# Fitting an antibody Fv to an acidic, aromatic surface

The site on this DUF4377 domain-containing protein from Flavobacteriaceae mixes exposed aromatic rings with acidic side chains across its strands and adjoining loops. A binder has to cover the rings without stripping water from carboxylates and backbone groups that it cannot pair. All structures and effects described here come from computational prediction, and none is measured.

Target: MFSCEDILECIINKRPEIPDKNFAIGSIGYFYSDYLISEINNEPVDEAYDYFYEFYGDLAEGVDFYADHRTFTIEGTPQESGVFEFTIYLYVDPPVSYDEESEEYEDSLCSSSTSKDFSITIY

Starting Fv: VH: EVQLVQSGAEVKKPGSSVKVSCKASGGNFRRDFTSWVRQAPGQGLEWMGVILALFGTTNYAQKFQGRVTITADESTSTAYMELSSLRSEDTAVYYCARTDSSLGSFGLLAYWGQGTLVTVSS VL: NFMLTQPHSVSESPGKTVTISCTRSSGGKIGRNLQWYQQRPGSAPTTVIYDAKKRPSGVPDRFSGSIDSSSNSASLTISGLKTEDEADYYCQSYDISVRYYVFGGGTKLTVL

Folding the sequences together gives this model.
């Protein structure tokens, strides 16, 4: 009764997704800027959610990150070369008014968080 | 599946240090976050700190900053918590607890060790 | 960082329904990163609810979780209460601003 339908509900239900992204290759001394935009799968109004990013790992000296709502940006002028590996964590939270009639937020969110590994190469 | 086995109970004198181990089997040791949580007799759960073994990144509760050190040994899949300058109020059961990176979650402490009683008495 | 406040104790008769609250202090809204643990005497905590509403495999469906945005609180509800449910219950969340795991003070459930 529940196992097969439970799997389909998670596939159909909403979940945060950090997109696959091949970050651009950078070069020492040249301004670097690249970004990704995350979404909530199966959600037509994913811009209404709160998005919270965390970063773990390495970036070249002179390069940093910031987030603005759905957009995660890495930019700066690298001062060293190498392959810099990192993991981005995303936590999402539905808006307070997602279901105002019940005063209880109603959602079909299968998971509220996700993570993905990335690398950036600087020459 | 994921099991966390901690080192045995210890009796310590004030001013000394203790190092508790947490050996993991199953799961992804590198990508799972490992936290240490303590519980004094008759008291609630108190989070102490966390490590992500993949990058060796730690974060400690301010109360323990400067006294606690959390480390991980990937070759043995073992996390350690060392607490220095022990006082009687450090008497507690110390738990390791671990997230499940396969869920993409960093909020749930999915797996818990059996706990290690540390008694600090003169 | 924020705090999570729980009632010190609750009690109810077998077969009845009990609700344990978990209220987040000022400085942000309570959200989906909210877990509930059961701890029996002498044992490690075990998860009964995660992500505010989800049950791990093996947890009976009489355990449920909810969020109330107007009171900035979460609730654990146990229906069909059994004597084996007598335990301490902790809510837990994550304070992303300081990267801390935050526990509530715990609630002792007595089944009379």
């Amino acid at each position: 009764m529940f196992s097969c339908e439970d799997i389909l509900e998670c596939i159909i239900n909403k979940r945060p997704e950090i997109p696959d992204k091949n970050f651009a290759i950078g070069s020492i001394g040249y301004f670097y800027s690249d970004y990704l935009i995350s979404e909530i799968n199966n959600e037509p109004v994913d811009e209404a959610y709160d998005y919270f990013y965390e970063f773990y790992g390495d970036l070249a000296e002179g390069v940093d990150f910031y987030a603005d709502h759905r957009t995660f940006t890495i930019e700066g002028t690298p001062q060293e070369s190498g392959v810099f590996e990192f993991t981005i964590y995303l936590y999402v939270d539905p808006p307070v008014s997602y279901d105002e009639e019940s005063e209880e937020y109603e959602d079909s969110l299968c998971s509220s968080s996700t993570s993905k590994d990335f690398s950036i190469t600087i020459y | 599946e994921v099991q966390l086995v901690q080192s045995g109970a210890e009796v310590k004198k004030p001013g000394s240090s203790v190092k508790v181990s947490c050996k993991a089997s199953g799961g992804n040791f590198r990508r799972d976050f490992t936290s240490w949580v303590r519980q004094a007799p008759g008291q609630g759960l108190e989070w102490m700190g966390v490590i992500l073994a993949l990058f060796g990144t730690t974060n400690y509760a301010q109360k323990f900053q400067g006294r606690v050190t959390i480390t991980a040994d990937e070759s043995t899949s073992t996390a350690y918590m060392e607490l220095s300058s022990l006082r009687s109020e450090d008497t507690a059961v110390y738990y390791c607890a671990r997230t499940d990176s396969s869920l993409g979650s960093f909020g749930l402490l999915a797996y818990w060790g059996q706990g290690t009683l540390v008694t600090v008495s003169s | 960082n924020f705090m999570l406040t729980q009632p010190h104790s609750v009690s109810e008769s077998p077969g009845k329904t009990v609700t344990i609250s978990c209220t987040r202090s000022s400085g942000g809204k309570i959200g989906r990163n909210l877990q509930w643990y059961q701890q029996r005497p002498g044992s490690a905590p075990t998860t009964v609810i995660y992500d505010a509403k989800k049950r791990p495999s093996g947890v009976p469906d009489r355990f449920s979780g909810s969020i109330d945005s107007s009171s900035n609180s979460a609730s654990l509800t146990i229906s069909g209460l059994k004597t084996e449910d007598e335990a301490d219950y902790y809510c837990q969340s994550y304070d992303i601003s300081v990267r801390y795991y935050v526990f509530g003070g715990g609630t002792k459930l007595t089944v009379l």

Numbering runs sequentially along each chain and follows no antibody scheme. Each trial makes one or more swaps in the incumbent, the best design so far.

## Around target E54, Y56 and S112

Trial 1 makes the swap VL Y94→A in CDR-L3, where the tyrosine lies against target E54 and hydrogen-bonds to it. Predicted affinity decreases sharply. The model finds no reliable pose, so there are no new contacts to read, but losing both ring and hydroxyl probably leaves E54 poorly matched.

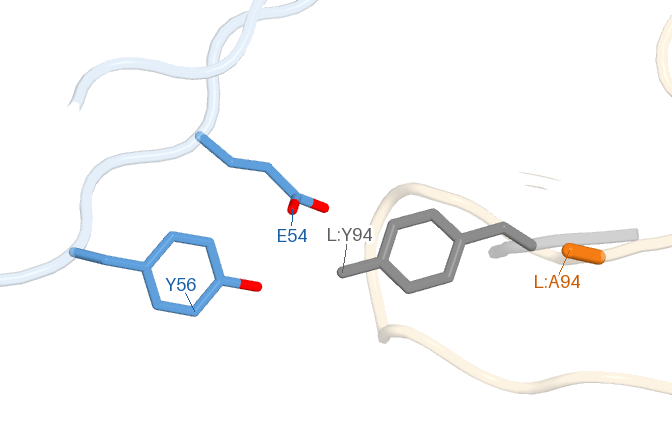
VL Y94→A beside target E54 and Y56, with the old side chain in gray, the new one in orange and target residues in blue. These views use one predicted model apiece and draw its polar contacts as dashes; the text counts only contacts that most of the models share.

Trial 2 is VH F33→Y/T57→Y. Both original residues touch target Y56, and F33 also meets target Y89. The result is a predicted loss. VH Y33 keeps that packing and adds hydrogen bonds to target E54 and Y56, while VH Y57 stays against Y56. Contacts also shift elsewhere, so the larger side chains may disturb the fit, though neither swap can be blamed alone.

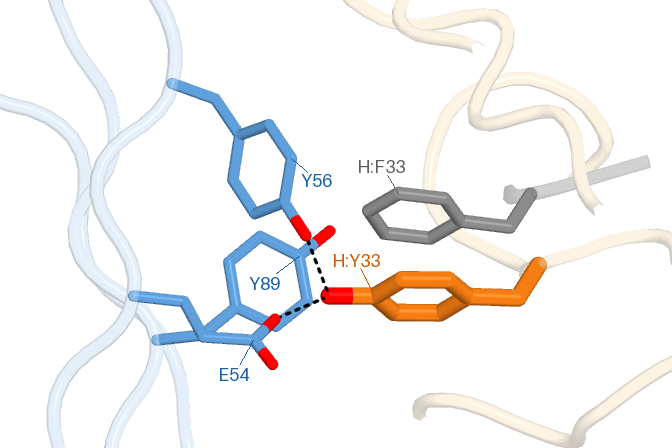
VH F33→Y with target E54, Y56 and Y89.

In trial 3, VL R99→D replaces an arginine that rests on target E54 and Y56 and forms a salt bridge with E54. By the model, this variant is far less likely to bind. No dependable pose emerges, and repulsion between the new carboxylate and E54 is a likely cause.

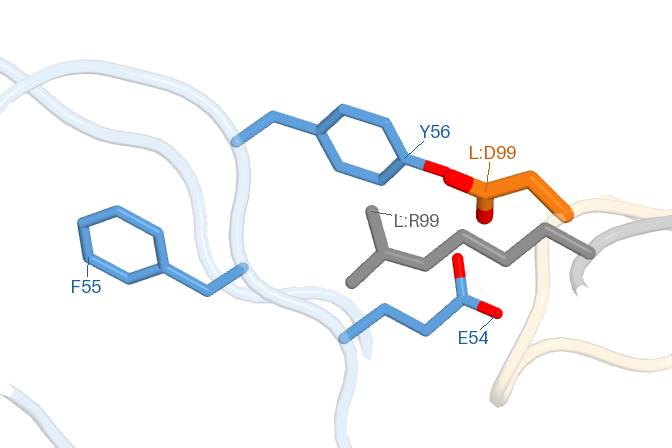
VL R99→D, laid onto the earlier pose, with target E54, F55 and Y56.

Trial 4, VL D51→T, alters a CDR-L2 aspartate that hydrogen-bonds to both the backbone and the side chain of target S112. A large predicted loss follows. The variant cannot be placed with confidence; plausibly, a neutral, branched threonine cannot reproduce the carboxylate's bonding geometry.

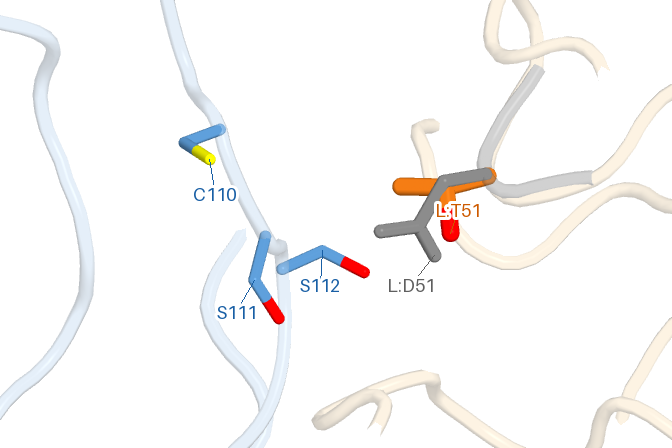
VL D51→T with target C110, S111 and S112.

Trial 5 tries VL Y94→E, again replacing the ring and hydroxyl that meet target E54. Predicted affinity decreases. The Fv takes a different pose, in which VL E94 makes a backbone hydrogen bond to target Y56 but sits near the like charge of E54. Together with the alanine result, this suggests that tyrosine supplies packing and bonding that neither replacement offers.

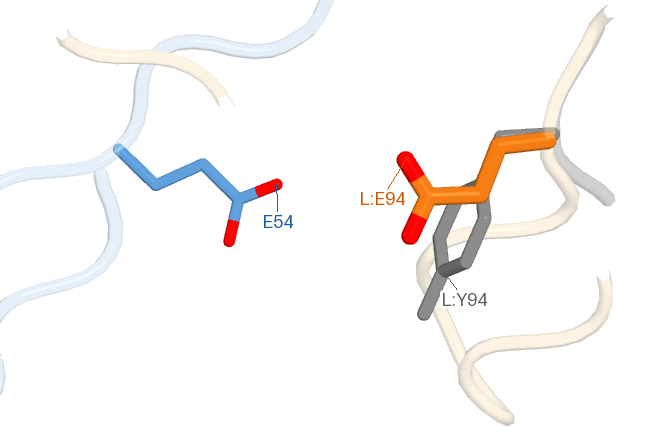
VL Y94→E near target E54, with the old binder laid onto the new pose.

## The aromatic strands and the target's N-terminus

Trial 6 combines VH F106→P/VL I96→F. In CDR-H3, F106 contacts target Y89, Y91 and S113; in CDR-L3, I96 contacts target F52 and E54. The pair gives a predicted gain and becomes the incumbent. VL F96 now lies against target F52 and Y91, while VH P106 keeps Y91 and S113 but gives up Y89. The backbone bond from VH G104 moves from target T114 to S112. New aromatic packing could explain the gain, but this trial does not separate the swaps.

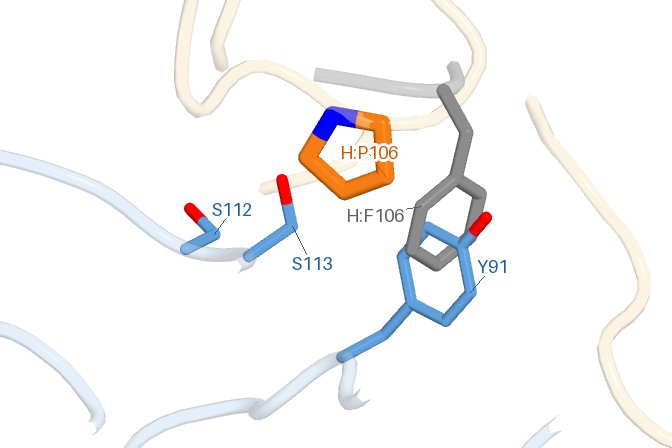
VH F106→P with target Y91, S112 and S113, the old binder laid onto the new pose.

Trial 7 makes VH F55→L in CDR-H2, where the ring covers target Y56, G57 and F86. The model rates the variant much less likely to bind and gives it no trustworthy pose. Leucine is also hydrophobic, so the position may need a flat ring, which can lie close over a glycine.

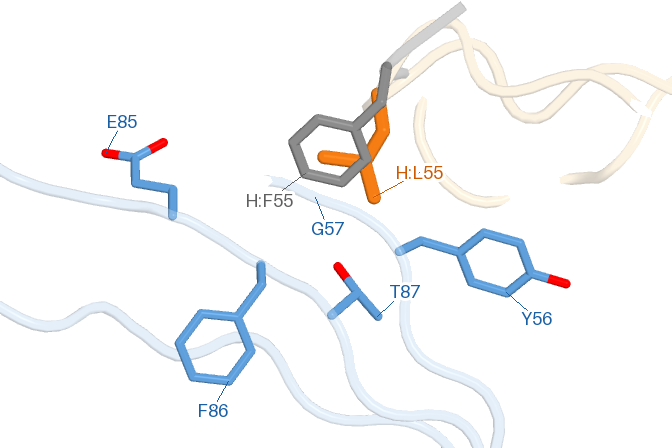
VH F55→L with target Y56, G57, E85, F86 and T87.

In trial 8, VH L108→V shortens a side chain that leans on target F2. Predicted affinity is essentially unchanged, and the incumbent stays. Valine only grazes F2, while other contacts come and go around CDR-H3 and in VL. The F2 contact seems to matter little, unless those shifts compensate for it.

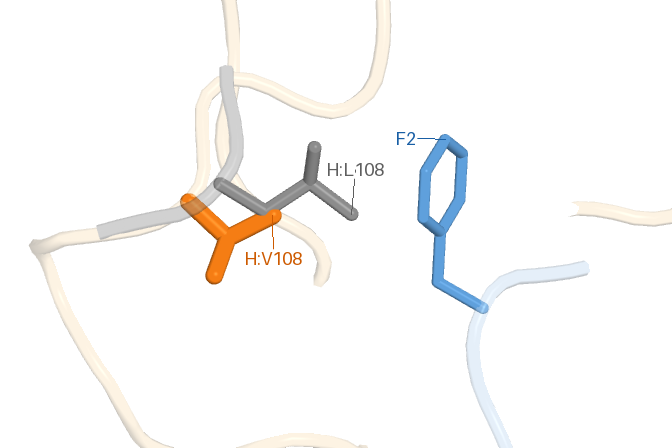
VH L108→V beside target F2.

Trial 9 is VH F55→L/P106→W, replacing the ring over target Y56, G57 and F86 and the proline against target Y91 and S113. The predicted loss is large, and the pose is unresolved. Since the leucine swap had that effect by itself, the trial shows only that tryptophan does not rescue it.

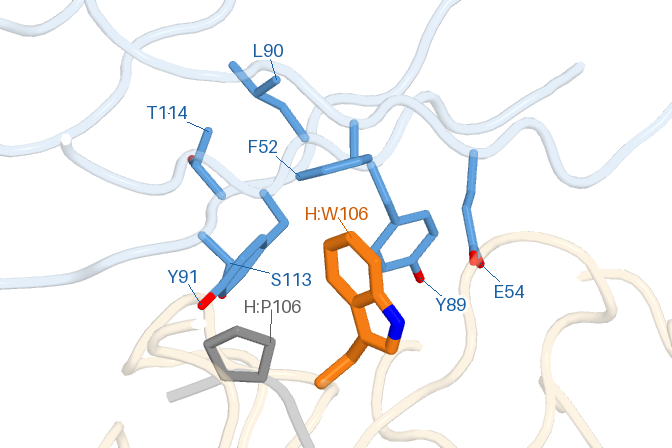
VH P106→W among target F52, E54, Y89, Y91 and S113.

Trial 10, VL S57→T, changes a serine that touches target M1 and pairs with it backbone to backbone. The variant is about as likely to bind, by the model, and is not kept. Threonine preserves those contacts and adds a hydrogen bond to the M1 backbone, which may be worth little at a potentially mobile chain end.

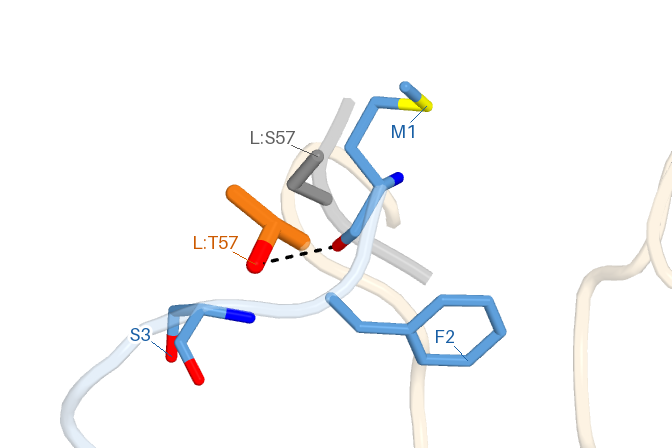
VL S57→T with target M1, F2 and S3.

Trial 11 tests VH F55→N at the contact with target Y56, G57 and F86. Predicted affinity falls steeply. The model settles on no clear pose, and, as with leucine, the missing aromatic face is the likely reason.

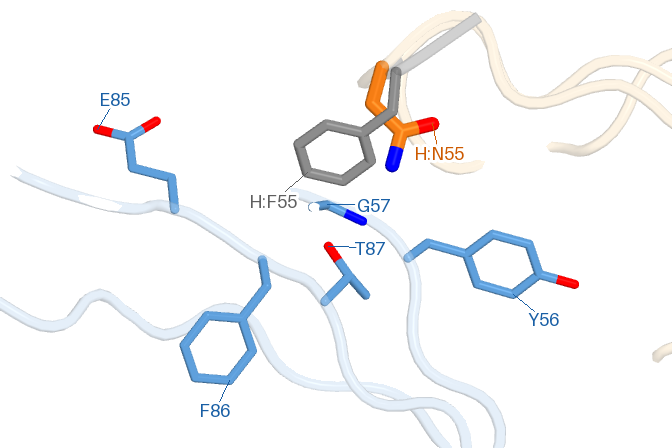
VH F55→N with target Y56, G57, E85, F86 and T87.

## The strand face and its acidic rim

Trial 12 pairs VH F55→Y/VL K29→R. The phenylalanine covers target Y56, G57 and F86, and the CDR-L1 lysine forms a salt bridge with target D50. Predicted affinity increases, and both swaps are carried forward. VH Y55 retains the ring contacts and reaches target T87, hydrogen-bonding to its backbone and side chain. VL R29 bridges target D50 and D93, bonds to the backbone of target P94 and rests on target V96. Each swap keeps the old chemistry and adds partners, so either or both may be responsible.

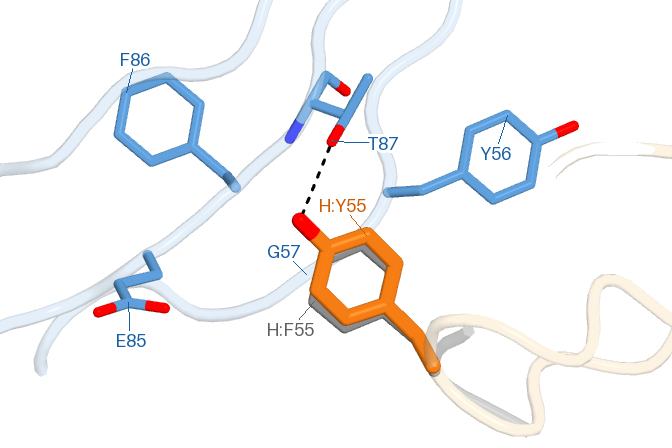
VH F55→Y with target Y56, G57, E85, F86 and T87.

Trial 13, VH P106→F, puts the starting residue back where proline touches target Y91 and S113. This is a predicted gain, and the variant becomes the incumbent. The ring meets target E54, Y89 and Y91, and VH S105 gains a backbone hydrogen bond to S113, although VL R32 loses target L109. Broader coverage of the tyrosines probably helps. The result also suggests that VL F96 drove the gain in trial 6, though the background has since changed.

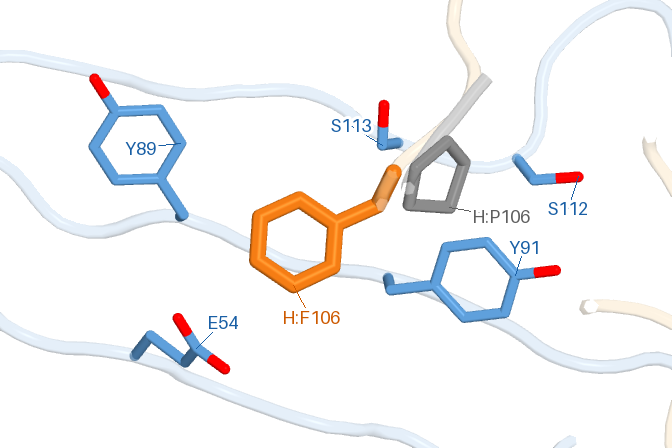
VH P106→F with target E54, Y89, Y91, S112 and S113.

Trial 14 makes VL D51→I/R99→Y. In the incumbent, the aspartate hydrogen-bonds to target S112 and the arginine lies against target E54. The model finds the variant less likely to bind. VL I51 touches target S111 and S112 without the hydrogen bond, and VL Y99 still meets E54 but carries no positive charge. Either missing feature could account for the decline.

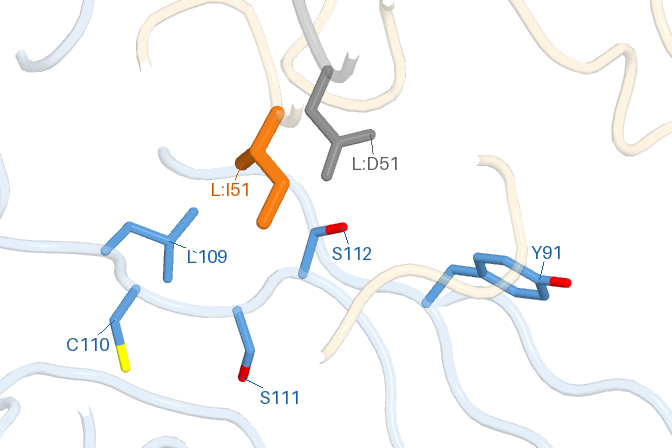
VL D51→I with target Y91 and L109 through S112.

In trial 15, VL F96→V replaces the ring that sits against target F52 and Y91. The outcome is a large predicted loss. The pose shifts, leaving the valine by target F86 and D117. VH F106 loses target E54, VL R29 its salt bridge to target D93, and VL N33 its backbone bond to Y91. The phenylalanine appears to help hold the whole interface in register.

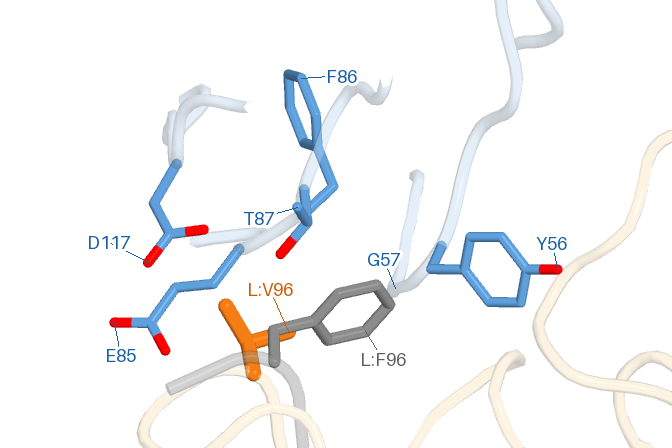
VL F96→V with target Y56, F86, T87 and D117, the old binder laid onto the new pose.

Trial 16 is VH T57→I, at a threonine that touches target Y56. Predicted affinity decreases. Isoleucine still touches Y56, and VH Y111 gains a contact with target F2, so the contacts do not explain the result.

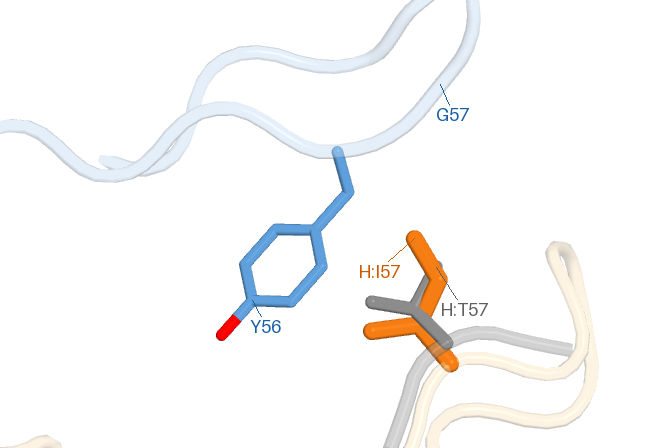
VH T57→I beside target Y56 and G57.

Trial 17, VL K53→R, changes a CDR-L2 lysine that forms a salt bridge with target E106. Predicted affinity holds about level, and the incumbent stays. Arginine keeps the bridge and adds packing against E106, while VH F106 loses contact with target Y91. Either positive side chain seems adequate here.

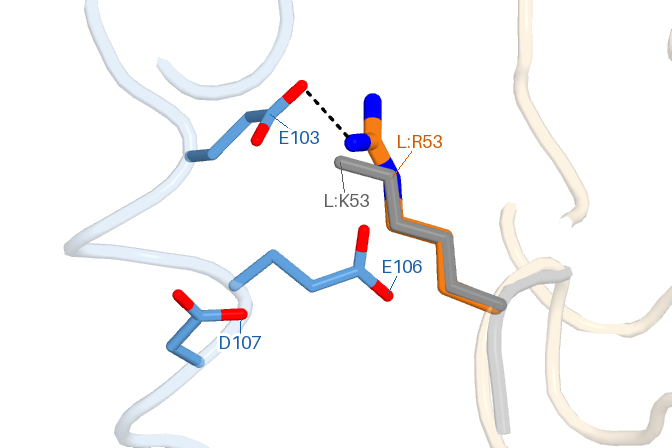
VL K53→R with target E103, E106 and D107.

## The interface as a whole

The best design is the incumbent from trial 13, which differs from the start by VH F55→Y/VL K29→R/VL I96→F. By the model, it is far more likely to bind than the starting Fv, and its interface is predicted with confidence.

Final Fv: VH: EVQLVQSGAEVKKPGSSVKVSCKASGGNFRRDFTSWVRQAPGQGLEWMGVILALYGTTNYAQKFQGRVTITADESTSTAYMELSSLRSEDTAVYYCARTDSSLGSFGLLAYWGQGTLVTVSS VL: NFMLTQPHSVSESPGKTVTISCTRSSGGRIGRNLQWYQQRPGSAPTTVIYDAKKRPSGVPDRFSGSIDSSSNSASLTISGLKTEDEADYYCQSYDFSVRYYVFGGGTKLTVL

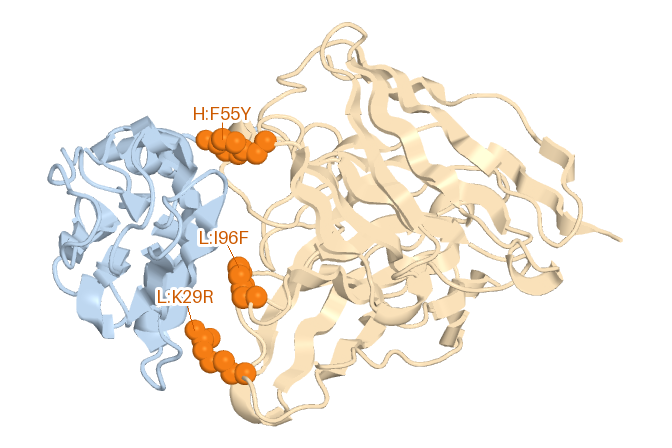
The final complex, with the target in pale blue, the binder in pale orange and the side chains that differ from the start as orange spheres.

The predictions favor aromatic side chains across the target's strands. VH 55 needs a ring over target Y56, G57 and F86, and tyrosine there can also bond to target T87. Phenylalanine suits VH 106, against target Y89 and Y91, and VL 96, against target F52 and Y91. Tyrosine at VL 94 gives target E54 both cover and a hydrogen bond.

Around these rings, the predictions favor positive side chains facing the acids: VL R29 at target D50 and D93, VL R99 at target E54, and lysine or arginine at VL 53 for target E106. VH R31 pairs with target D117 but is untested. VL D51 is an acid worth keeping, probably for its hydrogen bond to target S112.

The model disfavors carboxylates beside target E54, smaller non-aromatic residues in place of the interface rings, and isoleucine in place of VH T57. Adjusting contacts at the target's N-terminus offers no predicted gain, and extra hydrogen bonds alone do not ensure one.